# An antibody Fv against the YcgL domain protein PP_4590

The starting design is an antibody Fv that sets its third heavy-chain loop, CDR-H3, against the strands of the YcgL domain-containing protein PP_4590, with other loops on either side. All structures and outcomes here are computed predictions, plausible but not verified by measurement.

Target sequence: MKRICSIYKSPRKNEMYLYVLKADGLERVPEGLLPFFGTPVHAFDLVLTPERKLAREDITKVLENLESQGYHLQMPPLEDEYIEHLPEELLRRNDPV

Starting design: VH: EVQLVQSGAEVKKPGASVKVSCKASGYTISFFNMHWVRQAPGQGLEWIGYIEVGSGKPTYRRKFQGRVTMTADTSTSTVYMELSSLRSEDTAVYYCARNPFIIKIILYWGQGTLVTVSS VL: DVQVTQSPSSLSASVGDRVTITCRSSQSLIDSAGFNLLSWYLHKPGKAPQLLIYEGSFRLSGVPDRFSGSGSGTDFTLTISSLQPEDFATYYCQQDYSDLPTFGQGTKVEIK

Residues are numbered sequentially along each chain, without an antibody numbering scheme. Heavy-chain Ile102 lies against a hydrophobic patch formed by target Ile7, Tyr17, Tyr19 and Phe44. Light-chain Tyr54, Phe58, Leu60 and Ser61 follow the target strand from His42 to Val47. Salt bridges join heavy-chain Arg98 to target Glu15 and light-chain Glu55 to target Arg52.

## The hydrophobic patch and CDR-L1

The first variant carries heavy-chain I102N. Besides covering the patch, the original isoleucine forms a backbone-to-backbone hydrogen bond with target Ala55. Predicted affinity decreases relative to the starting design, which is retained. No reliable bound structure emerges, but a polar amide is probably a poor partner for this largely nonpolar surface.

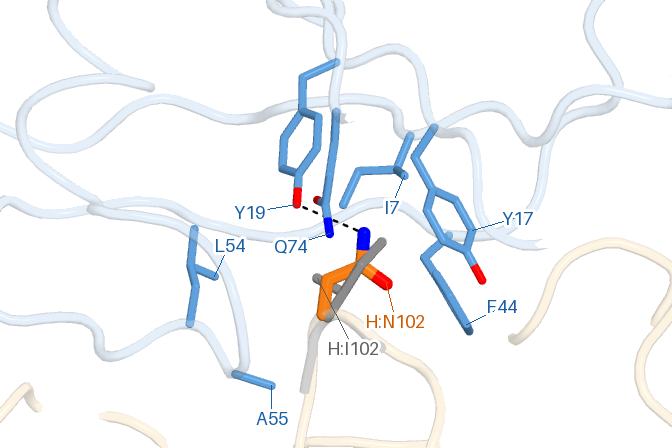
Heavy-chain I102N beside target Ile7, Tyr17, Tyr19 and Phe44, with the old side chain gray, the new one orange and target residues blue. In every panel, a dashed line is a polar contact in that particular model; a bond that most other predictions lack is treated as absent in the text.

Heavy-chain I102F + light-chain F35Y changes the same isoleucine along with a CDR-L1 ring that rests on target Val47 and Arg52. The expectation is that this pair weakens binding, so it is set aside. The complex is too uncertain to interpret, and neither substitution can be blamed individually.

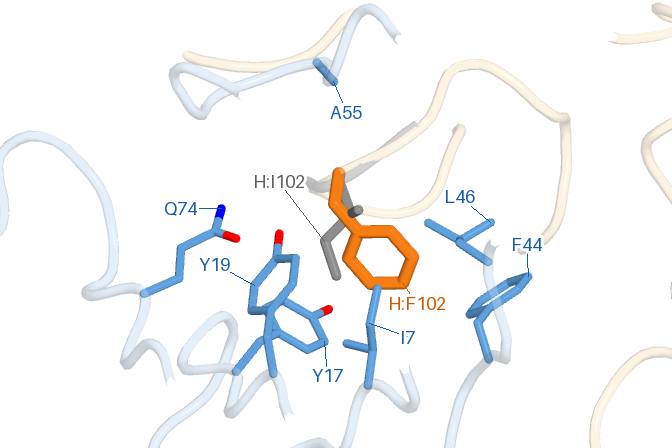
Heavy-chain I102F beside target Ile7, Tyr17, Tyr19 and Phe44.

Light-chain F35D alone exchanges the ring on target Val47 and Arg52 for a short acid. Computed binding comes out about equal to that of the starting design, which stays in place. The aspartate forms a salt bridge with target Arg52, suggesting that charge pairing roughly repays the lost packing.

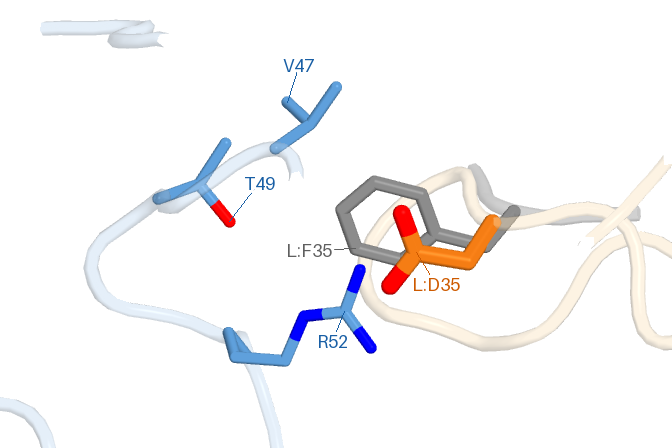
Light-chain F35D near target Val47, Thr49 and Arg52.

## The borders of the patch

Heavy-chain F101P replaces a ring that touches target Glu15, Arg56, Gln74 and Pro77, in a residue whose backbone hydrogen-bonds to that glutamate. Once it is introduced, the Fv is predicted to become a far tighter binder, making this the best design so far. Proline sits against target Tyr17 and Arg56, and its backbone bonds to target Gln74. A smaller side chain may let the loop settle more comfortably than the aromatic ring allows.

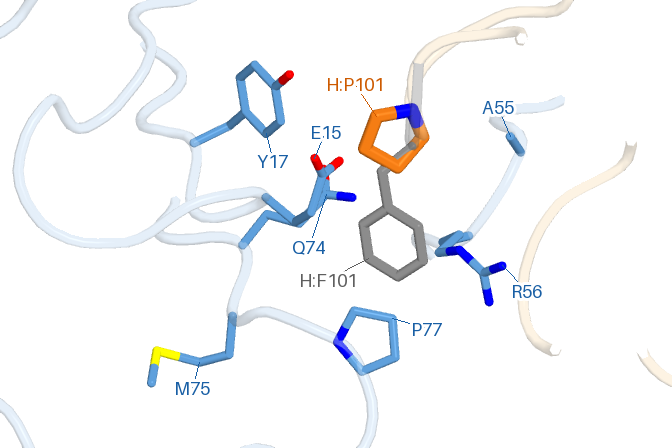
Heavy-chain F101P among target Glu15, Tyr17, Arg56, Gln74 and Pro77.

Heavy-chain Y27F + light-chain F35E alters a tyrosine lying against target Glu15 and the phenylalanine on target Val47 and Arg52. This variant is a keeper, predicted to bind better than the best design so far. Both new side chains only graze their former partners. Elsewhere, heavy-chain Pro101 gains contact with target Glu15, while heavy-chain Tyr108 loses a hydrogen bond to target Tyr17. These shifts do not clearly explain the gain, and the credit belongs to the pair.

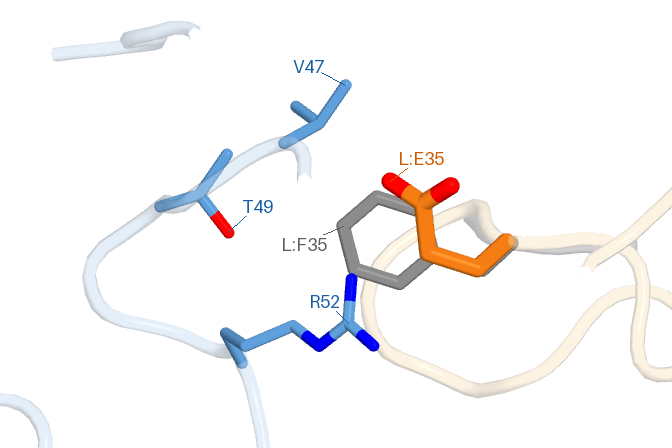
Light-chain F35E near target Val47, Thr49 and Arg52.

## CDR-H3 against the strands

Heavy-chain P100V + I102M changes a proline touching target Phe44 and the isoleucine on the patch. The modelled hold on the target loosens greatly, and the pair is discarded. Both new residues keep the old partners, but heavy-chain Pro101 loses its hydrogen bond to target Gln74, and heavy-chain Ile105 leaves target Phe44. Either substitution might disturb the seating of the loop.

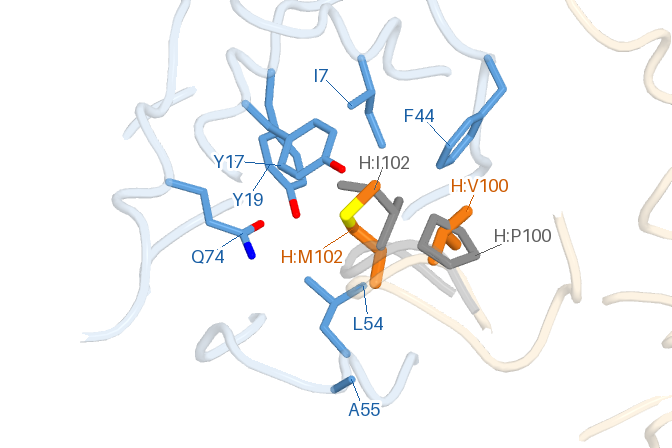
Heavy-chain P100V + I102M near target Tyr17, Tyr19 and Phe44, with the old binder superimposed on the new pose.

Heavy-chain I105M puts a flexible, unbranched side chain where isoleucine meets target Phe44. Predicted affinity decreases sharply against the best design so far, so isoleucine stays. The Fv cannot be placed with confidence, leaving only the inference that the branched shape supports the loop or its fit.

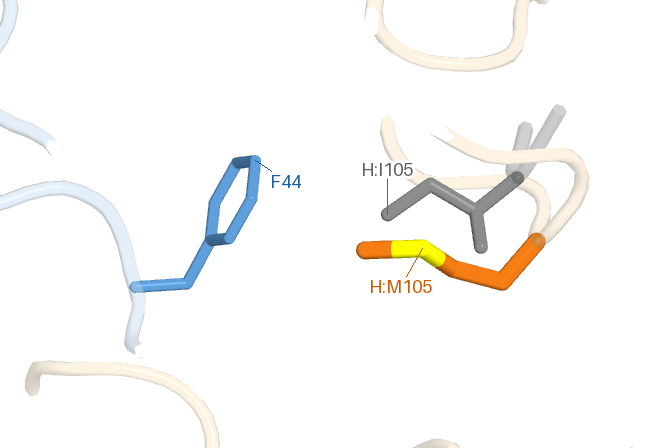
Heavy-chain I105M beside target Phe44.

Heavy-chain I102W brings the largest side chain to the isoleucine's place on the patch. The prediction is that it greatly weakens binding, and it is not kept. Tryptophan still covers the patch, reaches target Leu46 and hydrogen-bonds to target Tyr19. However, the backbone bond with target Ala55 passes to heavy-chain Pro101, and CDR-H1 loses contacts with target Glu15, Arg56 and Pro77. The added bulk seems to gain local contact at the expense of the wider fit.

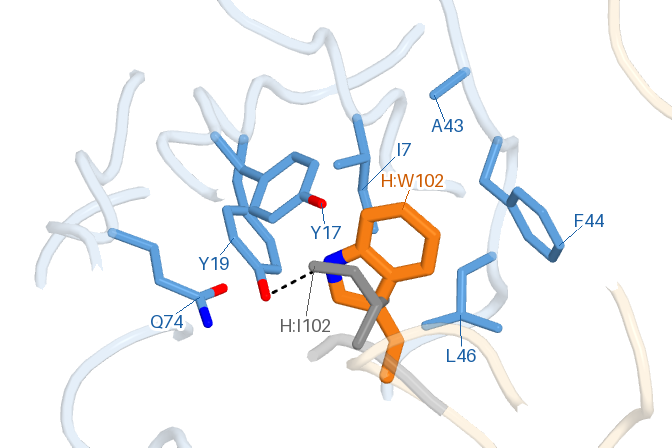
Heavy-chain I102W beside target Ile7, Tyr17, Tyr19, Phe44 and Leu46.

Heavy-chain P101F restores phenylalanine where proline touches target Glu15, Tyr17 and Arg56 and bonds to target Gln74. Computed binding comes out far weaker than for the best design so far, and proline remains. The ring reaches target Pro77, but the hydrogen bond to target Gln74 disappears, consistent with an aromatic ring shifting the loop's backbone.

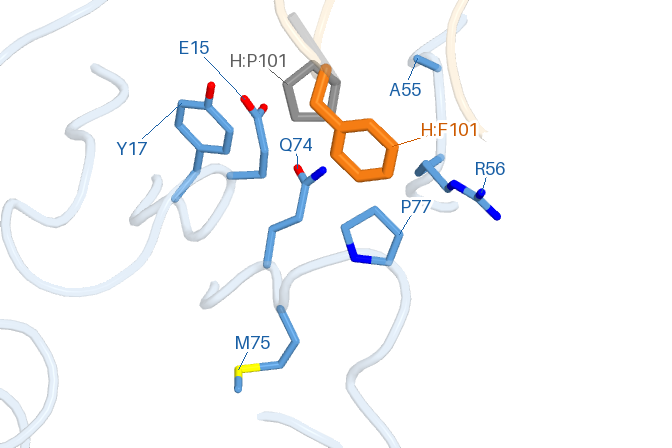
Heavy-chain P101F among target Tyr17, Arg56, Gln74 and Pro77.

## CDR-H1 and CDR-L2

Heavy-chain F32R + light-chain S61M replaces a ring on target Glu15 and Pro77 and a serine that hydrogen-bonds to target His42 and Ala43. With both introduced, the Fv becomes a much weaker binder in the prediction, and neither is kept. Arginine pairs with target Glu15 but also approaches the positive charge of target Arg56. Methionine touches target His42 without the serine's hydrogen bonds. Repulsion, lost bonds or both could be responsible.

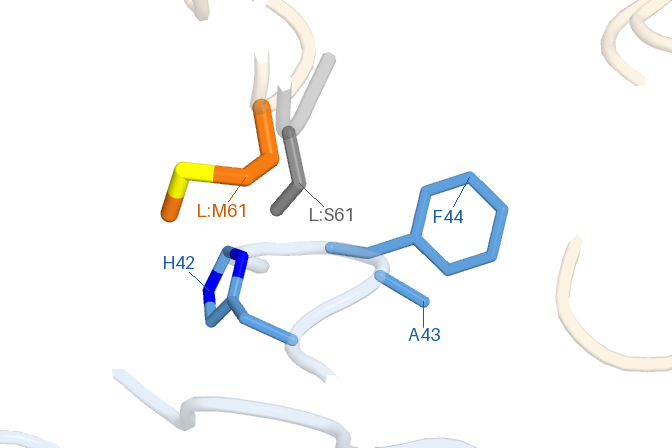
Light-chain S61M beside target His42, Ala43 and Phe44.

Light-chain F58V shrinks a side chain lying across target Asp45 and Val47. This variant is dropped, as it is predicted to bind worse. Valine only brushes target Asp45 and is probably too short to cover the strand as the ring does.

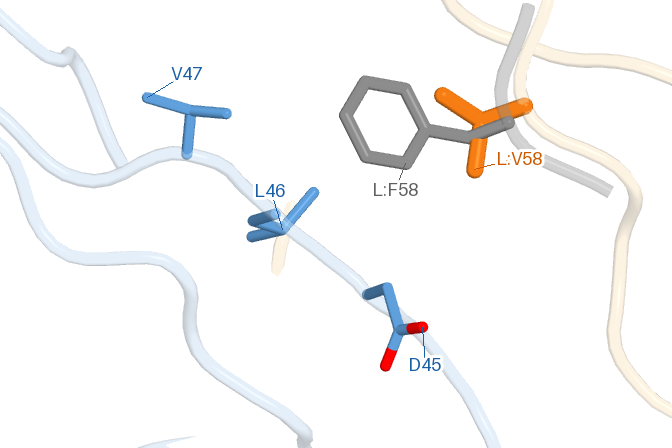
Light-chain F58V beside target Asp45, Leu46 and Val47.

## CDR-H3 and the surrounding loops

Heavy-chain N99E changes an asparagine with no persistent target contact. The predicted hold on the target tightens, and this becomes the best design so far. Glutamate makes no lasting contact either, so the interface does not explain the gain. An effect on loop shape or overall charge is possible.

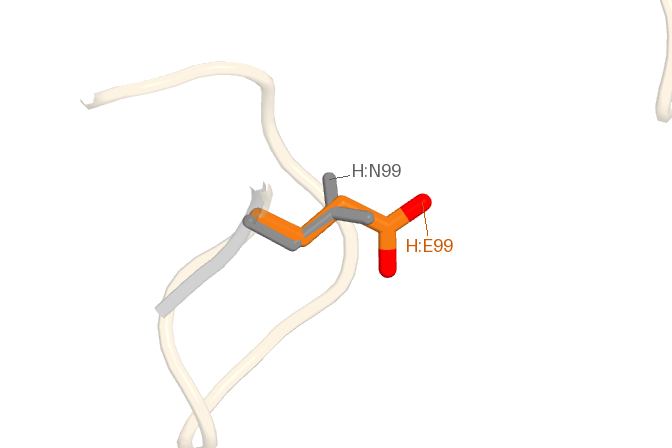
Heavy-chain N99E, with no target residue near enough to be drawn.

Heavy-chain F31Y + P101F alters a ring on target Pro77 and Leu78, together with the proline that meets target Tyr17, Arg56 and Gln74. Predicted affinity falls steeply relative to the best design so far, and the pair is rejected. Tyrosine preserves the packing and adds a backbone hydrogen bond to target Arg56, while phenylalanine again lacks the bond to target Gln74. Heavy-chain P101F is the likelier cause, given its earlier effect alone.

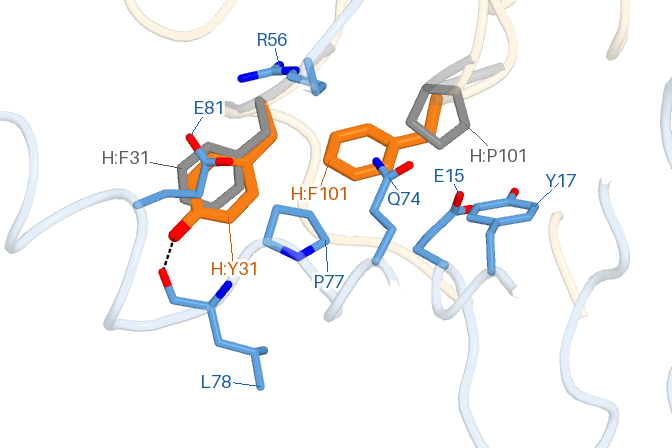
Heavy-chain F31Y + P101F near target Arg56, Gln74, Pro77 and Leu78.

Heavy-chain I103K introduces a charge where isoleucine rests on target Leu46. It is expected to weaken binding severely and is left behind. There is no dependable structure to inspect, but lysine would plausibly suit neither that leucine nor the nearby positive charges of target Arg52 and Lys53.

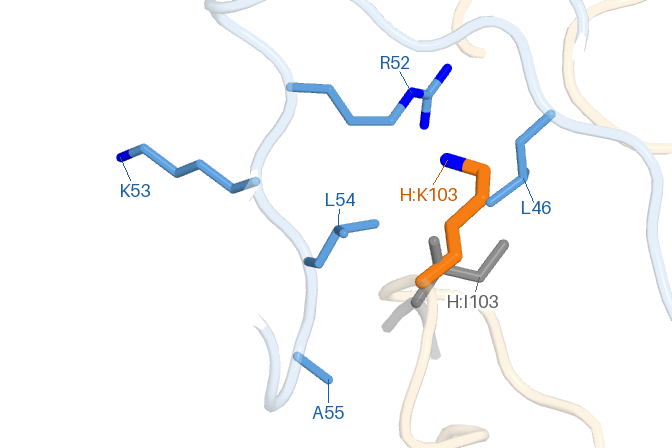
Heavy-chain I103K near target Leu46, Arg52 and Lys53.

Heavy-chain I102L + light-chain S61T moves a branch point on the patch and adds a methyl group to the serine bonded to target His42 and Ala43. Modelled binding comes out far weaker than for the best design so far, which is retained. No trustworthy placement shows why, but at least one of these positions appears sensitive even to a conservative change.

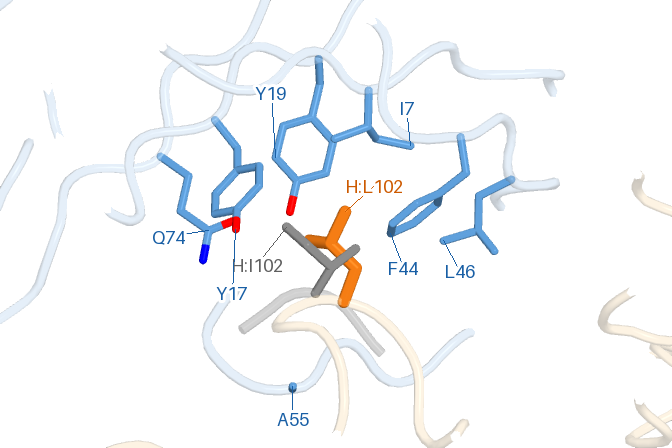
Heavy-chain I102L beside target Ile7, Tyr17, Tyr19 and Phe44.

Heavy-chain P101L + light-chain E35I replaces the proline at target Tyr17, Arg56 and Gln74 and a glutamate that now rests on target Val47. The Fv is predicted to become neither a tighter nor a weaker binder, so the pair is not adopted. Isoleucine maintains the valine contact. Leucine touches target Glu15 and Pro77 and keeps the backbone bond to target Gln74, which suggests that this bond matters more than proline's rigidity.

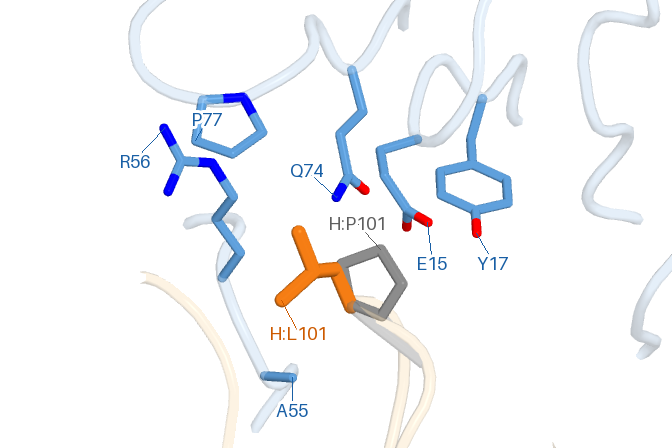
Heavy-chain P101L among target Glu15, Tyr17, Gln74 and Pro77.

Light-chain S32D changes a serine that only skims target Glu51 and Lys53. The variant brings no predicted gain or loss, and serine stays. Aspartate has just a glancing contact with target Glu51, probably too peripheral to matter.

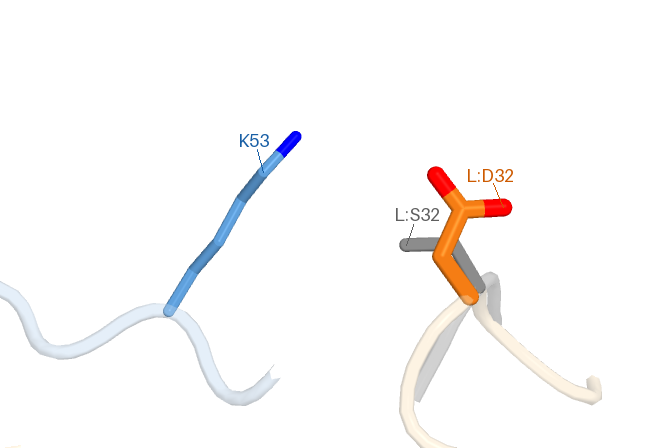
Light-chain S32D near target Lys53.

## The whole interface

The best design overall carries heavy-chain Y27F + N99E + F101P and light-chain F35E. It is predicted to bind far better than the starting design, and its interface is modelled with confidence.

Final design: VH: EVQLVQSGAEVKKPGASVKVSCKASGFTISFFNMHWVRQAPGQGLEWIGYIEVGSGKPTYRRKFQGRVTMTADTSTSTVYMELSSLRSEDTAVYYCAREPPIIKIILYWGQGTLVTVSS VL: DVQVTQSPSSLSASVGDRVTITCRSSQSLIDSAGENLLSWYLHKPGKAPQLLIYEGSFRLSGVPDRFSGSGSGTDFTLTISSLQPEDFATYYCQQDYSDLPTFGQGTKVEIK

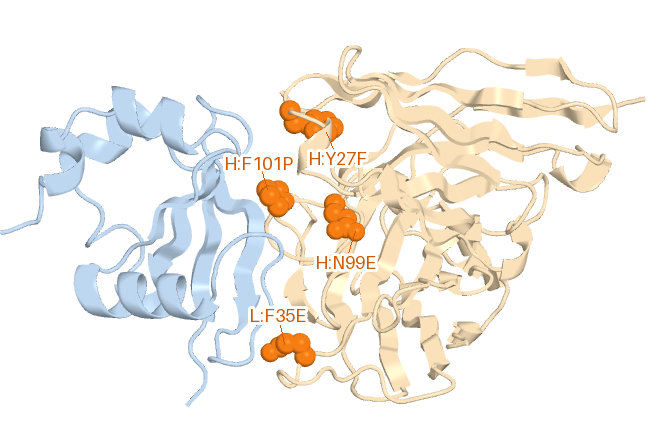
The final complex, with the target pale blue, the binder pale orange and side chains that differ from the start as orange spheres.

The predictions favor a closely fitted, nonpolar CDR-H3. Heavy-chain Ile102 covers target Ile7, Tyr17, Tyr19 and Phe44, supported by heavy-chain Ile103 on target Leu46, and isoleucine is also preferred to methionine at heavy-chain 105. Every variant that replaces heavy-chain Ile102 fares worse, although only asparagine and tryptophan are tested alone. At heavy-chain 101, they favor proline, or perhaps leucine, with a backbone hydrogen bond to target Gln74.

Around this core, the predictions favor an aromatic ring at light-chain 58 and, on evidence from paired substitutions, a small hydrogen-bonding serine at light-chain 61. Glutamate at heavy-chain 99 helps without steady target contact, while light-chain 32 and 35 appear tolerant. The changes to avoid are polar or charged groups at heavy-chain 102 and 103, aromatic bulk at heavy-chain 101 and 102, and possibly a positive charge near target Arg56.